# Shaping a nanobody against a molybdopterin synthase sulfur carrier subunit

How does one binder satisfy a surface that mixes oily side chains, polar groups and charges? Nonpolar patches call for a close fit, while polar groups need partners to replace the water they give up. This is the problem posed by the molybdopterin synthase sulfur carrier subunit of a Verrucomicrobiales bacterium. All structures and binding outcomes here come from computation, not measurement.

Target sequence: MNNIIKQRKRKFPSVNIKIYYRGQLADLINSTTEEITIDSPISLIDLLNNLAKKKDATVNDFIFDENNNLRKSLLIAVDNNQVIDLSAMTIDRDCEITLFPPIAGG

Starting nanobody: QVQLQESGGGLVQPGGSLRLSCAASGSTFGISVMGWYRQVPGKERELVATIFSDGDTIFADSARGRFTISRGNAKNTVYLQMNNLKPEDTAVYYCWSVTRRRIDPETWGQGTQVTVSS

Folding the sequences together gives this model.
């Protein structure tokens, strides 16, 4: 009994994530940063899904296409390194995430 | 409006270094992002490095630790220092910039060839 409770409490400390919004995202959100705390490991794509659910449709459209796939034009970085395969990236420690939708053709 | 002029490409041996330069001219007020992409024939352009007006940077994993990027804000010039070059770095390198204004499109340079060959 006590061993099970002890292991669950040691399994994952709270993790602080700072989101940087660049380009048009900063303007649409009217903020350059957001801070998030998670209590369990989460894939980067699940994190972005949760983030987008709390935003209006215009912001969501910069992150996901009409089929709910991530836009290939969205630049996503963790600790200043670009991430391409978001489902393979797990967030389990403090980090900074940058979201930048490059403006293509006016 | 904005024109980008690249320089510094060329042929180098593996392990060598090159420094690419990109100078922005024309209506350069409001340039908020400058950077470099590269393209291998038959593949999509991929990020190399980006620098924001506040000095923050983003690197592709393949460039991390070997390349540095810097920006002379007064001149609207960006530099890409490439060290320990490898044959897989062979590509056409494009300078790229974006302004914060909604009606201004992103701007690309004409590209400069970097060839790393023994």
């Amino acid at each position: 009994m006590n061993n099970i409770i002890k292991q669950r409490k040691r399994k994952f400390p709270s993790v602080n994530i700072k989101i940087y919004y660049r380009g048009q995202l900063a303007d649409l959100i009217n903020s350059t940063t957001e801070e998030i705390t998670i209590d369990s490991p989460i894939s980067l794509i699940d994190l972005l899904n949760n983030l987008a659910k709390k935003k209006d449709a215009t912001v969501n459209d910069f992150i996901f296409d009409e089929n709910n796939n991530l836009r290939k034009s969205l630049l996503i970085a963790v600790d200043n390194n670009q991430v391409i395969d978001l489902s393979a990236m797990t967030i389990d420690r403090d980090c900074e995430i940058t979201l930048f939708p490059p403006i293509a053709g006016g | 409006q904005v024109q980008l002029q690249e320089s510094g490409g060329g042929l180098v041996q593996p392990g060598g270094s090159l420094r690419l330069s990109c100078a922005a001219s024309g209506s350069t007020f409001g340039i908020s992002v400058m950077g470099w992409y590269r393209q291998v024939p038959g593949k999509e352009r991929e990020l190399v490095a980006t620098i924001f007006s506040d000095g923050d940077t983003i690197f592709a994993d393949s460039a991390r630790g070997r390349f540095t990027i810097s920006r002379g804000n007064a001149k609207n010039t960006v530099y890409l220092q490439m060290n320990n070059l490898k044959p897989e770095d062979t590509a056409v390198y494009y300078c790229w910039s974006v302004t914060r204004r909604r009606i201004d499109p992103e701007t690309w340079g004409q590209g400069t060839q970097v060839t790393v060959s023994s």

Numbering runs sequentially along each chain, not by an antibody scheme. Residues belong to the nanobody unless called target residues.

At the start, CDR2 meets the target's strand residues R22, L75, A77, T98 and F100 and its N80–Q82 loop, helped by framework L47 and R64. V33 in CDR1 also touches target F100, while CDR3 reaches target D27 and the stretch from F100 to A104. Each round alters the best design so far and is judged against it.

## Round 1: D56N + T57N + R102G

In CDR2, D56 forms a salt bridge with target R22 and a hydrogen bond to target N80, which the backbone of T57 also bonds. R102 in CDR3 grazes target Q24. What do two amides and a glycine do here?

Prediction: Binding is far weaker, and no reliable pose emerges. Disturbed polar contacts or a looser CDR3 could be responsible, but the three changes cannot be separated.

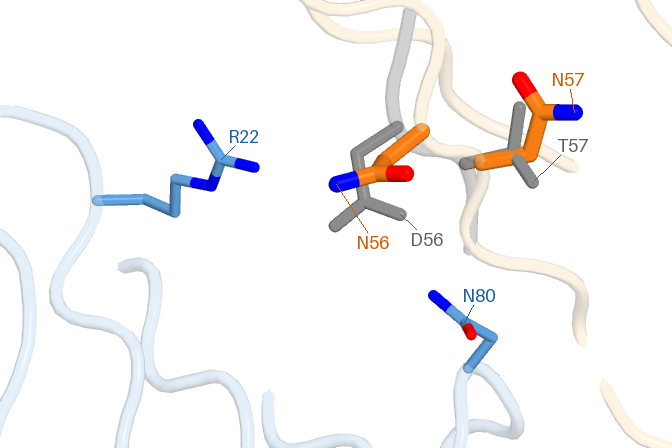
D56N and T57N, laid onto the earlier pose near target R22 and N80, with old side chains gray, new ones orange and target residues blue. Only one of the repeated predictions is pictured each time, with dashes for its possible hydrogen bonds; some don't hold up in repeat predictions, and the text doesn't count them.

## Round 2: R100F + P105L + E106L

Within CDR3, R100 pairs with target D27, and P105 has no steady contact. E106 lies against target I103 and A104, hydrogen bonding to the latter's backbone. How does a greasier loop fare?

Prediction: The nanobody binds worse, and its placement is uncertain. The new side chains cannot make those polar bonds, and losing proline may relax the loop.

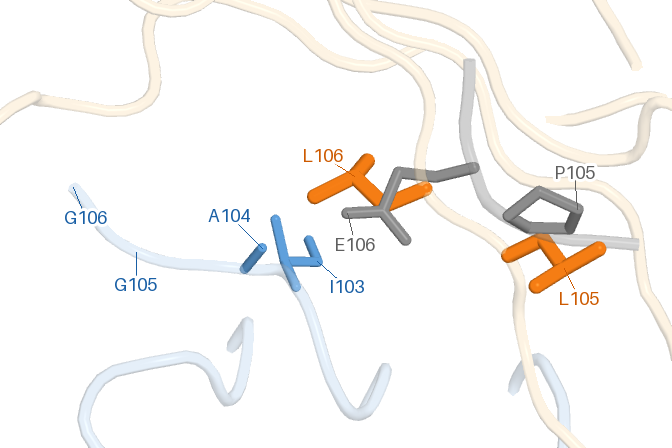
E106L and P105L beside target I103, A104, G105 and G106.

## Round 3: V98Y

V98 in CDR3 rests against target I103. What happens when a large aromatic ring replaces it?

Prediction: Binding is stronger. Y98 gives up target I103 but reaches target G23, F100 and P102. A flat ring suits glycine, phenylalanine and proline surfaces, so broader packing probably explains the gain. V98Y is carried forward.

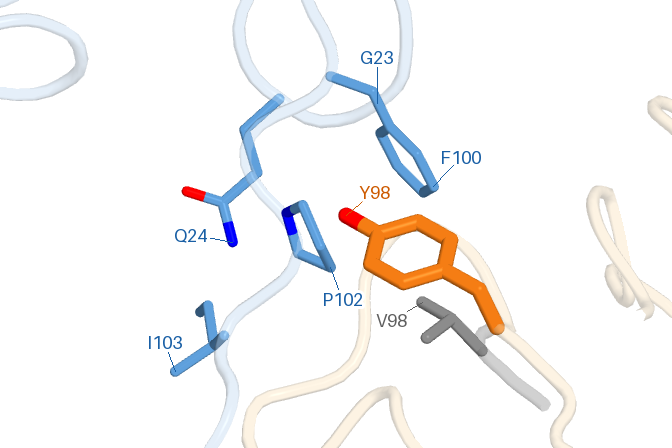
V98Y among target G23, Q24, F100, P102 and I103.

## Round 4: V33A + R100K

V33 touches target F100, while R100 now has no steady partner. What comes of trimming one and making the other lysine?

Prediction: The pair stabilizes the complex, and both changes stay. A33 still touches target F100, K100 finds no steady partner, and Y98 loses target P102. These contacts do not explain the improvement.

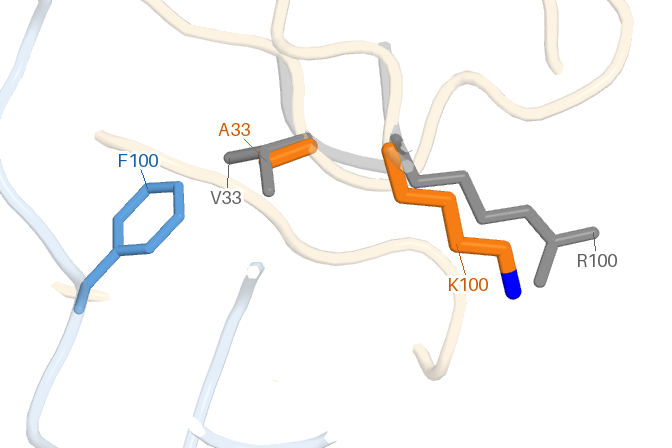
R100K and V33A, shown with target F100.

## Round 5: D54S + W96I

D54 in CDR2 makes a salt bridge with target R22, and W96 in CDR3 leans on target F100. How do smaller residues behave?

Prediction: Binding is greatly diminished. The nanobody adopts a different pose, with S54 hydrogen bonding to target N80 and I96 lacking steady contact. Losing a charge pair and an aromatic contact together may unseat it.

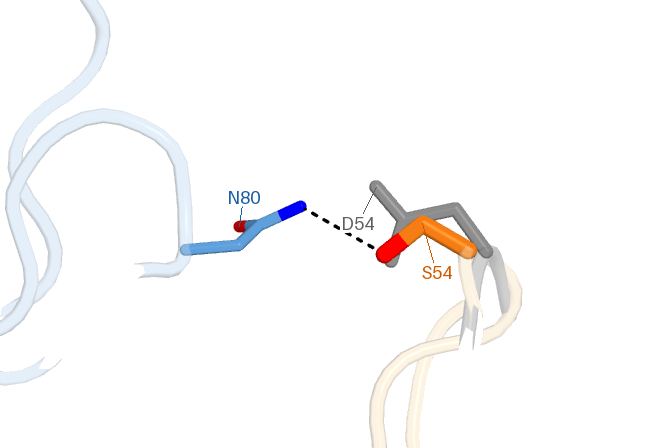
D54S near target N80, with the old binder laid onto the new pose.

## Round 6: F59P

F59 in CDR2 forms backbone-to-backbone hydrogen bonds with target N80 and Q82. What does proline make of this position?

Prediction: The complex is severely destabilized, with no dependable pose. Proline lacks a backbone NH and restricts the chain's shape, which probably breaks this pairing.

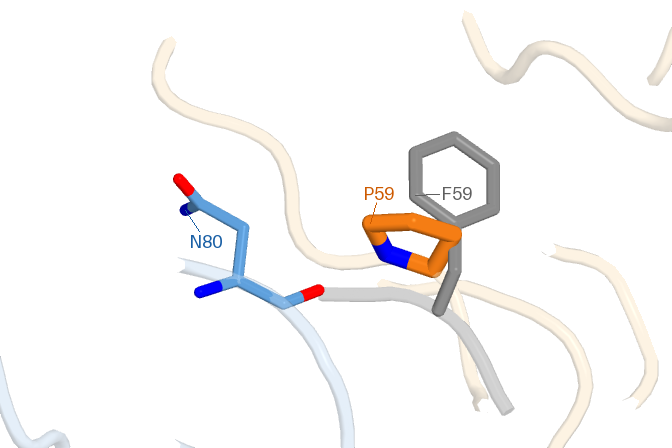
F59P near target N80, laid onto the earlier pose.

## Round 7: D54W + W96Y

D54 again starts paired with target R22, and W96 against target F100. What if tryptophan and tyrosine take their places?

Prediction: By the model, this variant is far less likely to bind, and it cannot be placed confidently. Position 96 stays aromatic, which casts suspicion on the lost charge and added bulk at 54, though neither change is isolated.

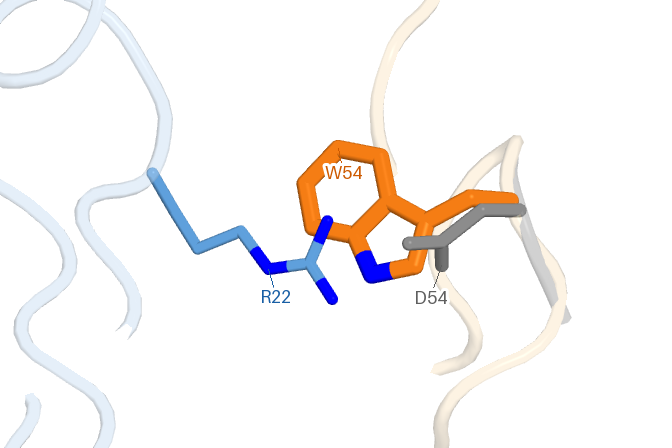
D54W near target R22, laid onto the earlier pose.

## Round 8: E106W

E106 sits against target I103 and A104. How does tryptophan do beside these nonpolar residues?

Prediction: It binds much worse, with no convincing pose. The bulky ring system may not fit here, however well its chemistry seems to match.

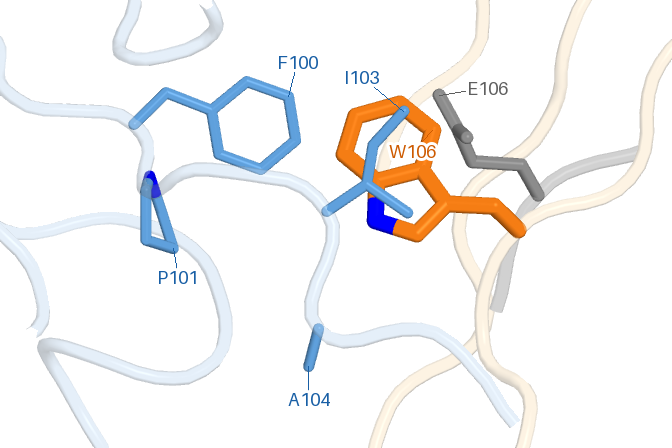
E106W with target F100, P101, I103 and A104.

## Round 9: I58A

I58 in CDR2 covers target L75, A77, Q82 and T98. What follows from reducing it to a methyl group?

Prediction: Binding weakens drastically, and the model settles on no pose. Alanine is probably too short to cover this largely nonpolar patch on the target's strands.

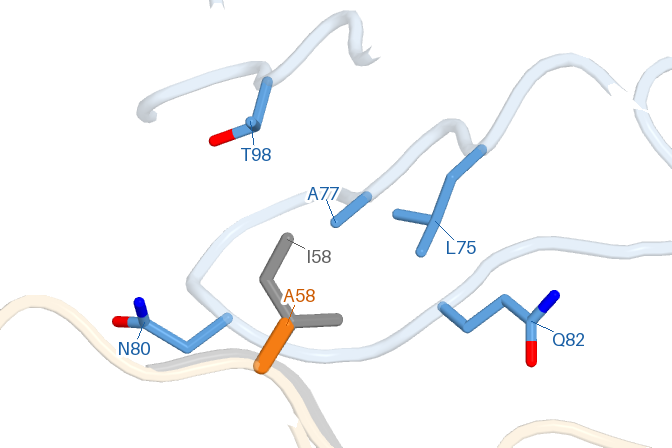
I58A, laid onto the earlier pose, facing target L75, A77, N80, Q82 and T98.

## Round 10: F52Y + T57Y

F52 in CDR2 lies against target R22 and F100, while the backbone of T57 bonds to target N80. What do two tyrosines bring?

Prediction: They sharply diminish binding and leave the pose uncertain. An extra hydroxyl at 52 could be buried without a partner, or a ring at 57 could disturb the loop.

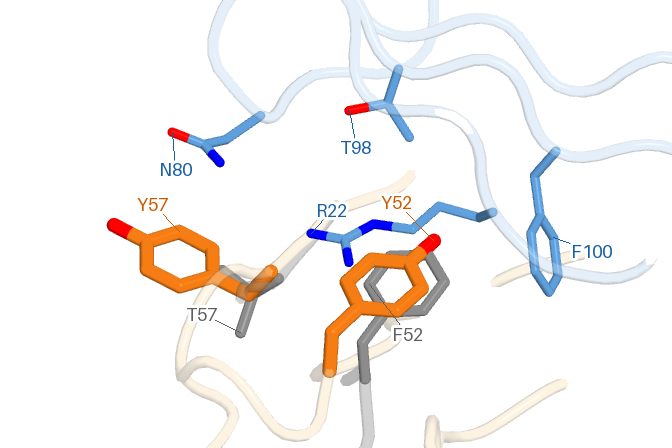
F52Y and T57Y near target R22, N80, T98 and F100.

## Round 11: S32D + D56Q + T99S

S32 in CDR1 and T99 in CDR3 have no steady contacts. D56 pairs with target R22 and bonds to target N80. What happens when the acid at 56 becomes a longer amide and its two companions change too?

Prediction: The nanobody binds better, and all three changes are kept. Q56 hydrogen bonds to target R22, N80 and T98, while D32 and S99 still lack steady partners. Elsewhere, I58 trades target Q82 for N80, Y98 regains target P102, K100 meets target D27, and T57 loses its backbone bond. Glutamine's reach and its ability to both donate and accept hydrogen bonds may help, but the credit belongs to the trio.

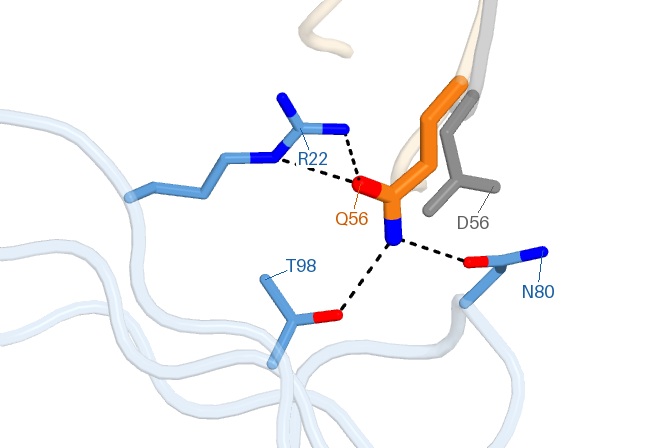
D56Q with target R22, N80 and T98.

## Round 12: F52H + I58R + Y98H

F52 touches target R22 and F100, and I58 covers target L75, A77, N80 and T98. Y98 lies on target G23, F100 and P102 and bonds to the backbone of target Q24. How do more polar replacements fare?

Prediction: The complex is strongly destabilized, with no trustworthy pose. Histidines offer less nonpolar surface, and arginine brings charge to an oily patch, so any of the three could contribute.

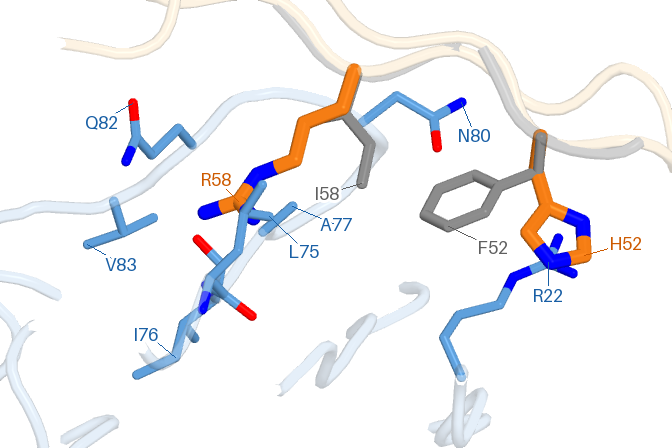
I58R and F52H, laid onto the earlier pose, near target R22, L75, A77, N80 and Q82.

## Round 13: F29S

F29 in CDR1 has no steady contact with the target. What is the effect of swapping its ring for a hydroxyl?

Prediction: Binding is essentially unchanged. S29 also makes no steady contact, consistent with a position outside the interface. F29 stays.

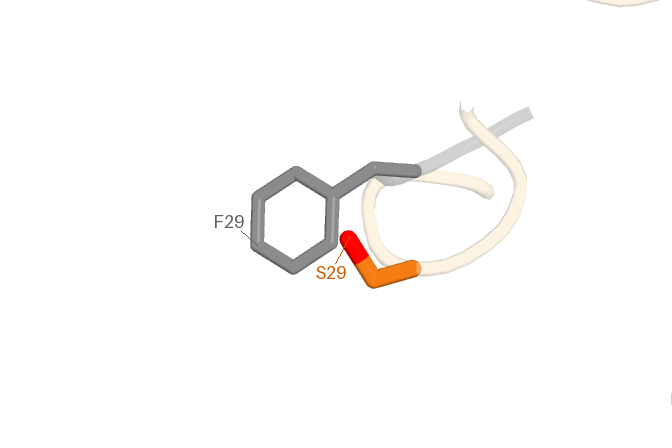
F29S, with no target residue close enough to draw.

## Round 14: E106P

E106 now touches only target I103. How does proline behave here?

Prediction: The variant binds about equally well. P106 keeps that contact, suggesting that a compact side chain suffices and the charge is dispensable. The change is not adopted.

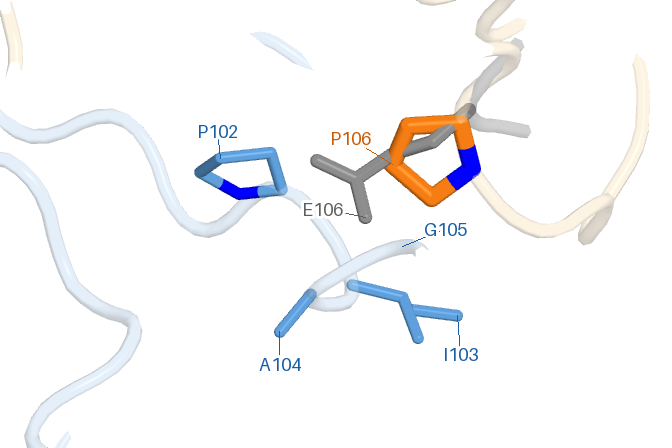
E106P beside target P102, I103, A104 and G105.

## Round 15: D54L + Y98K

D54 holds its salt bridge to target R22, while Y98 spans target G23, F100 and P102 and bonds to target Q24. What do leucine and lysine do in their places?

Prediction: Binding is far weaker, and no pose is reliable. Leucine cannot pair with arginine's charge, and lysine lacks a flat face, so two useful interactions are probably lost together.

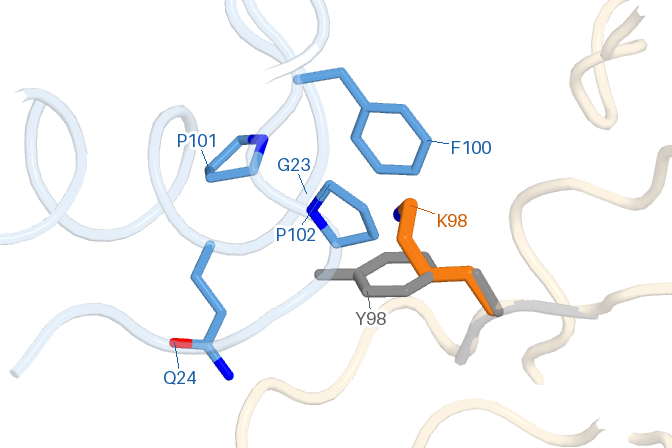
Y98K, laid onto the earlier pose, near target G23, Q24, F100, P101 and P102.

## Round 16: R102A

R102 in CDR3 has no steady partner in this design. What follows from cutting it back to alanine?

Prediction: The complex is about as stable as before. A102 makes no steady contact either, so this side chain seems to contribute little. R102 is retained.

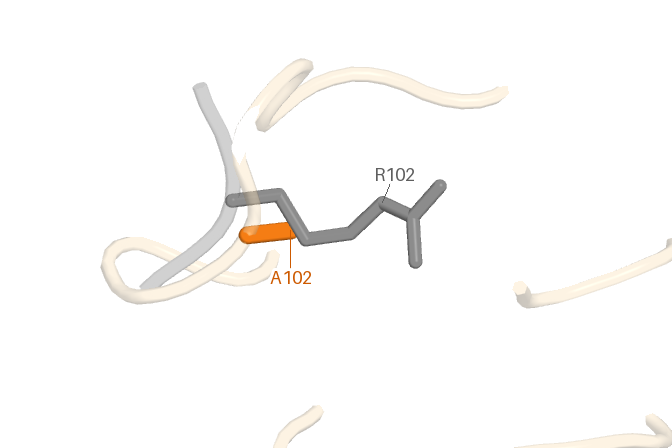
R102A, with no target residue near enough to show.

## Round 17: I58L + F59I

I58 covers target L75, A77, N80 and T98, and the backbone of F59 pairs with target N80 and Q82. What happens when both change but stay hydrophobic?

Prediction: The nanobody is less likely to bind, by the model. I59 preserves the backbone bonds, but L58 loses target L75 while keeping its other contacts. Leucine's different branching may fit less well, although removing the ring at 59 could also matter.

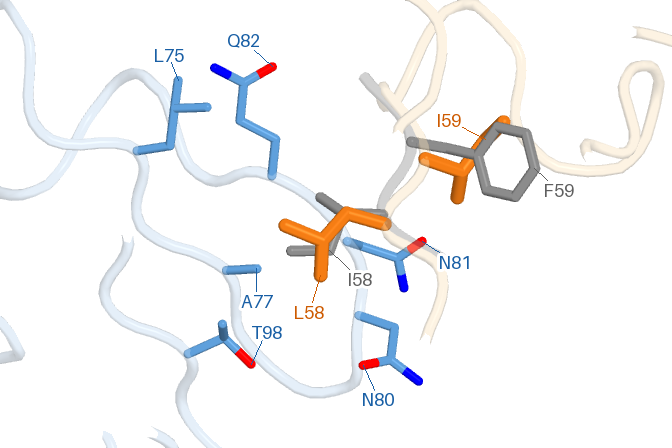
I58L and F59I with target L75, A77, N80, N81, Q82 and T98.

## Round 18: Q56D + Y98N + E106P

Q56 bonds to target R22, N80 and T98. Y98 contacts target G23, Q24, F100 and P102, and E106 touches target I103. How do aspartate, asparagine and proline work together?

Prediction: They diminish binding. D56 restores the salt bridge and bonds to target N80 but not T98, N98 reaches only target F100, and P106 keeps target I103. K100 loses target G23 and D27, and new contacts, including a salt bridge from E44 to target K72, do not compensate. Since E106P alone is neutral, the changes at 56 and 98 are the likelier causes.

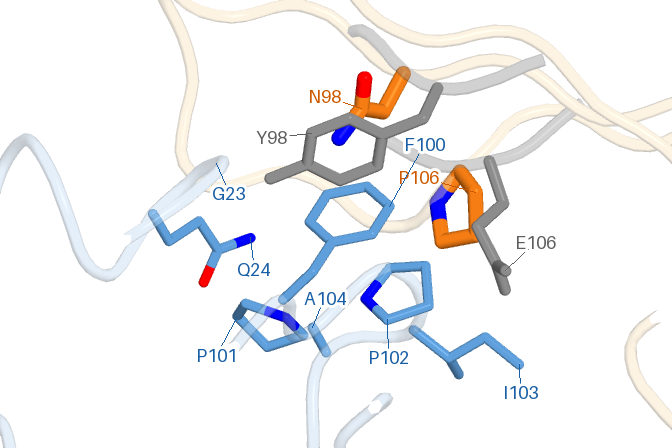
Y98N and E106P near target G23, Q24, F100, P102 and I103.

## Round 19: Q56T + W96F + P105M

Q56 has its three hydrogen-bond partners, W96 lies on target F100 and P102, and P105 only brushes target P102. What do threonine, phenylalanine and methionine offer?

Prediction: This variant binds worse. T56 bonds only to target R22, and neither F96 nor M105 makes steady contact, though E106 regains target A104. Shorter reach at 56 and 96 is a plausible reason.

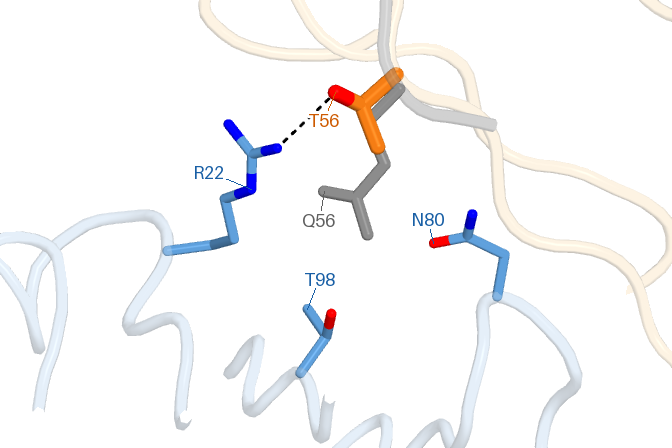
Q56T with target R22, N80 and T98.

## What this target wants

The best design overall comes from round 11 and carries S32D + V33A + D56Q + V98Y + T99S + R100K. It is predicted to bind far better than the starting nanobody, with a confidently modelled interface.

Final nanobody: QVQLQESGGGLVQPGGSLRLSCAASGSTFGIDAMGWYRQVPGKERELVATIFSDGQTIFADSARGRFTISRGNAKNTVYLQMNNLKPEDTAVYYCWSYSKRRIDPETWGQGTQVTVSS

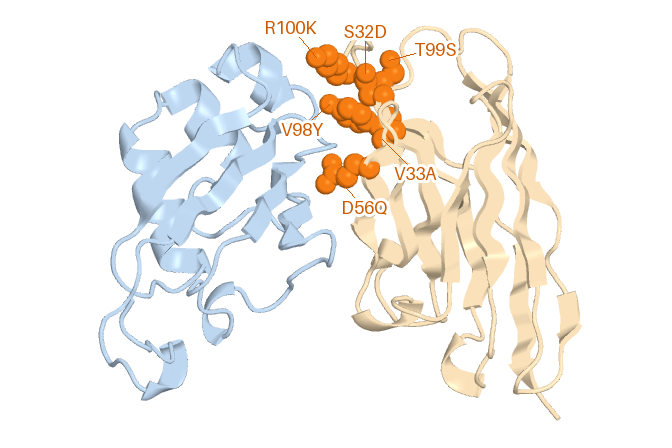
The final complex, with the target pale blue, the binder pale orange and the side chains that differ from the start as orange spheres.

The predictions favor aromatic residues around target F100: F52, W96 and Y98, the last also covering target G23 and P102. They favor isoleucine at 58 over target L75, A77 and T98, with L47 alongside, and a backbone at 59 that can pair with target N80 and Q82. On the polar side, they favor an acid at 54 for target R22, glutamine at 56 to link target R22, N80 and T98, and a positive residue at 100 near target D27. The evidence is most direct for 58, 59 and 98, which are each changed alone; the other preferences rest on contacts and combined changes.

Positions 29 and 102 tolerate smaller residues, and 106 accepts glutamate or proline against target I103. The predictions argue against tryptophan at 106, proline at 59 and alanine at 58, and against combinations that remove the acid at 54 or shrink the rings at 96 and 98.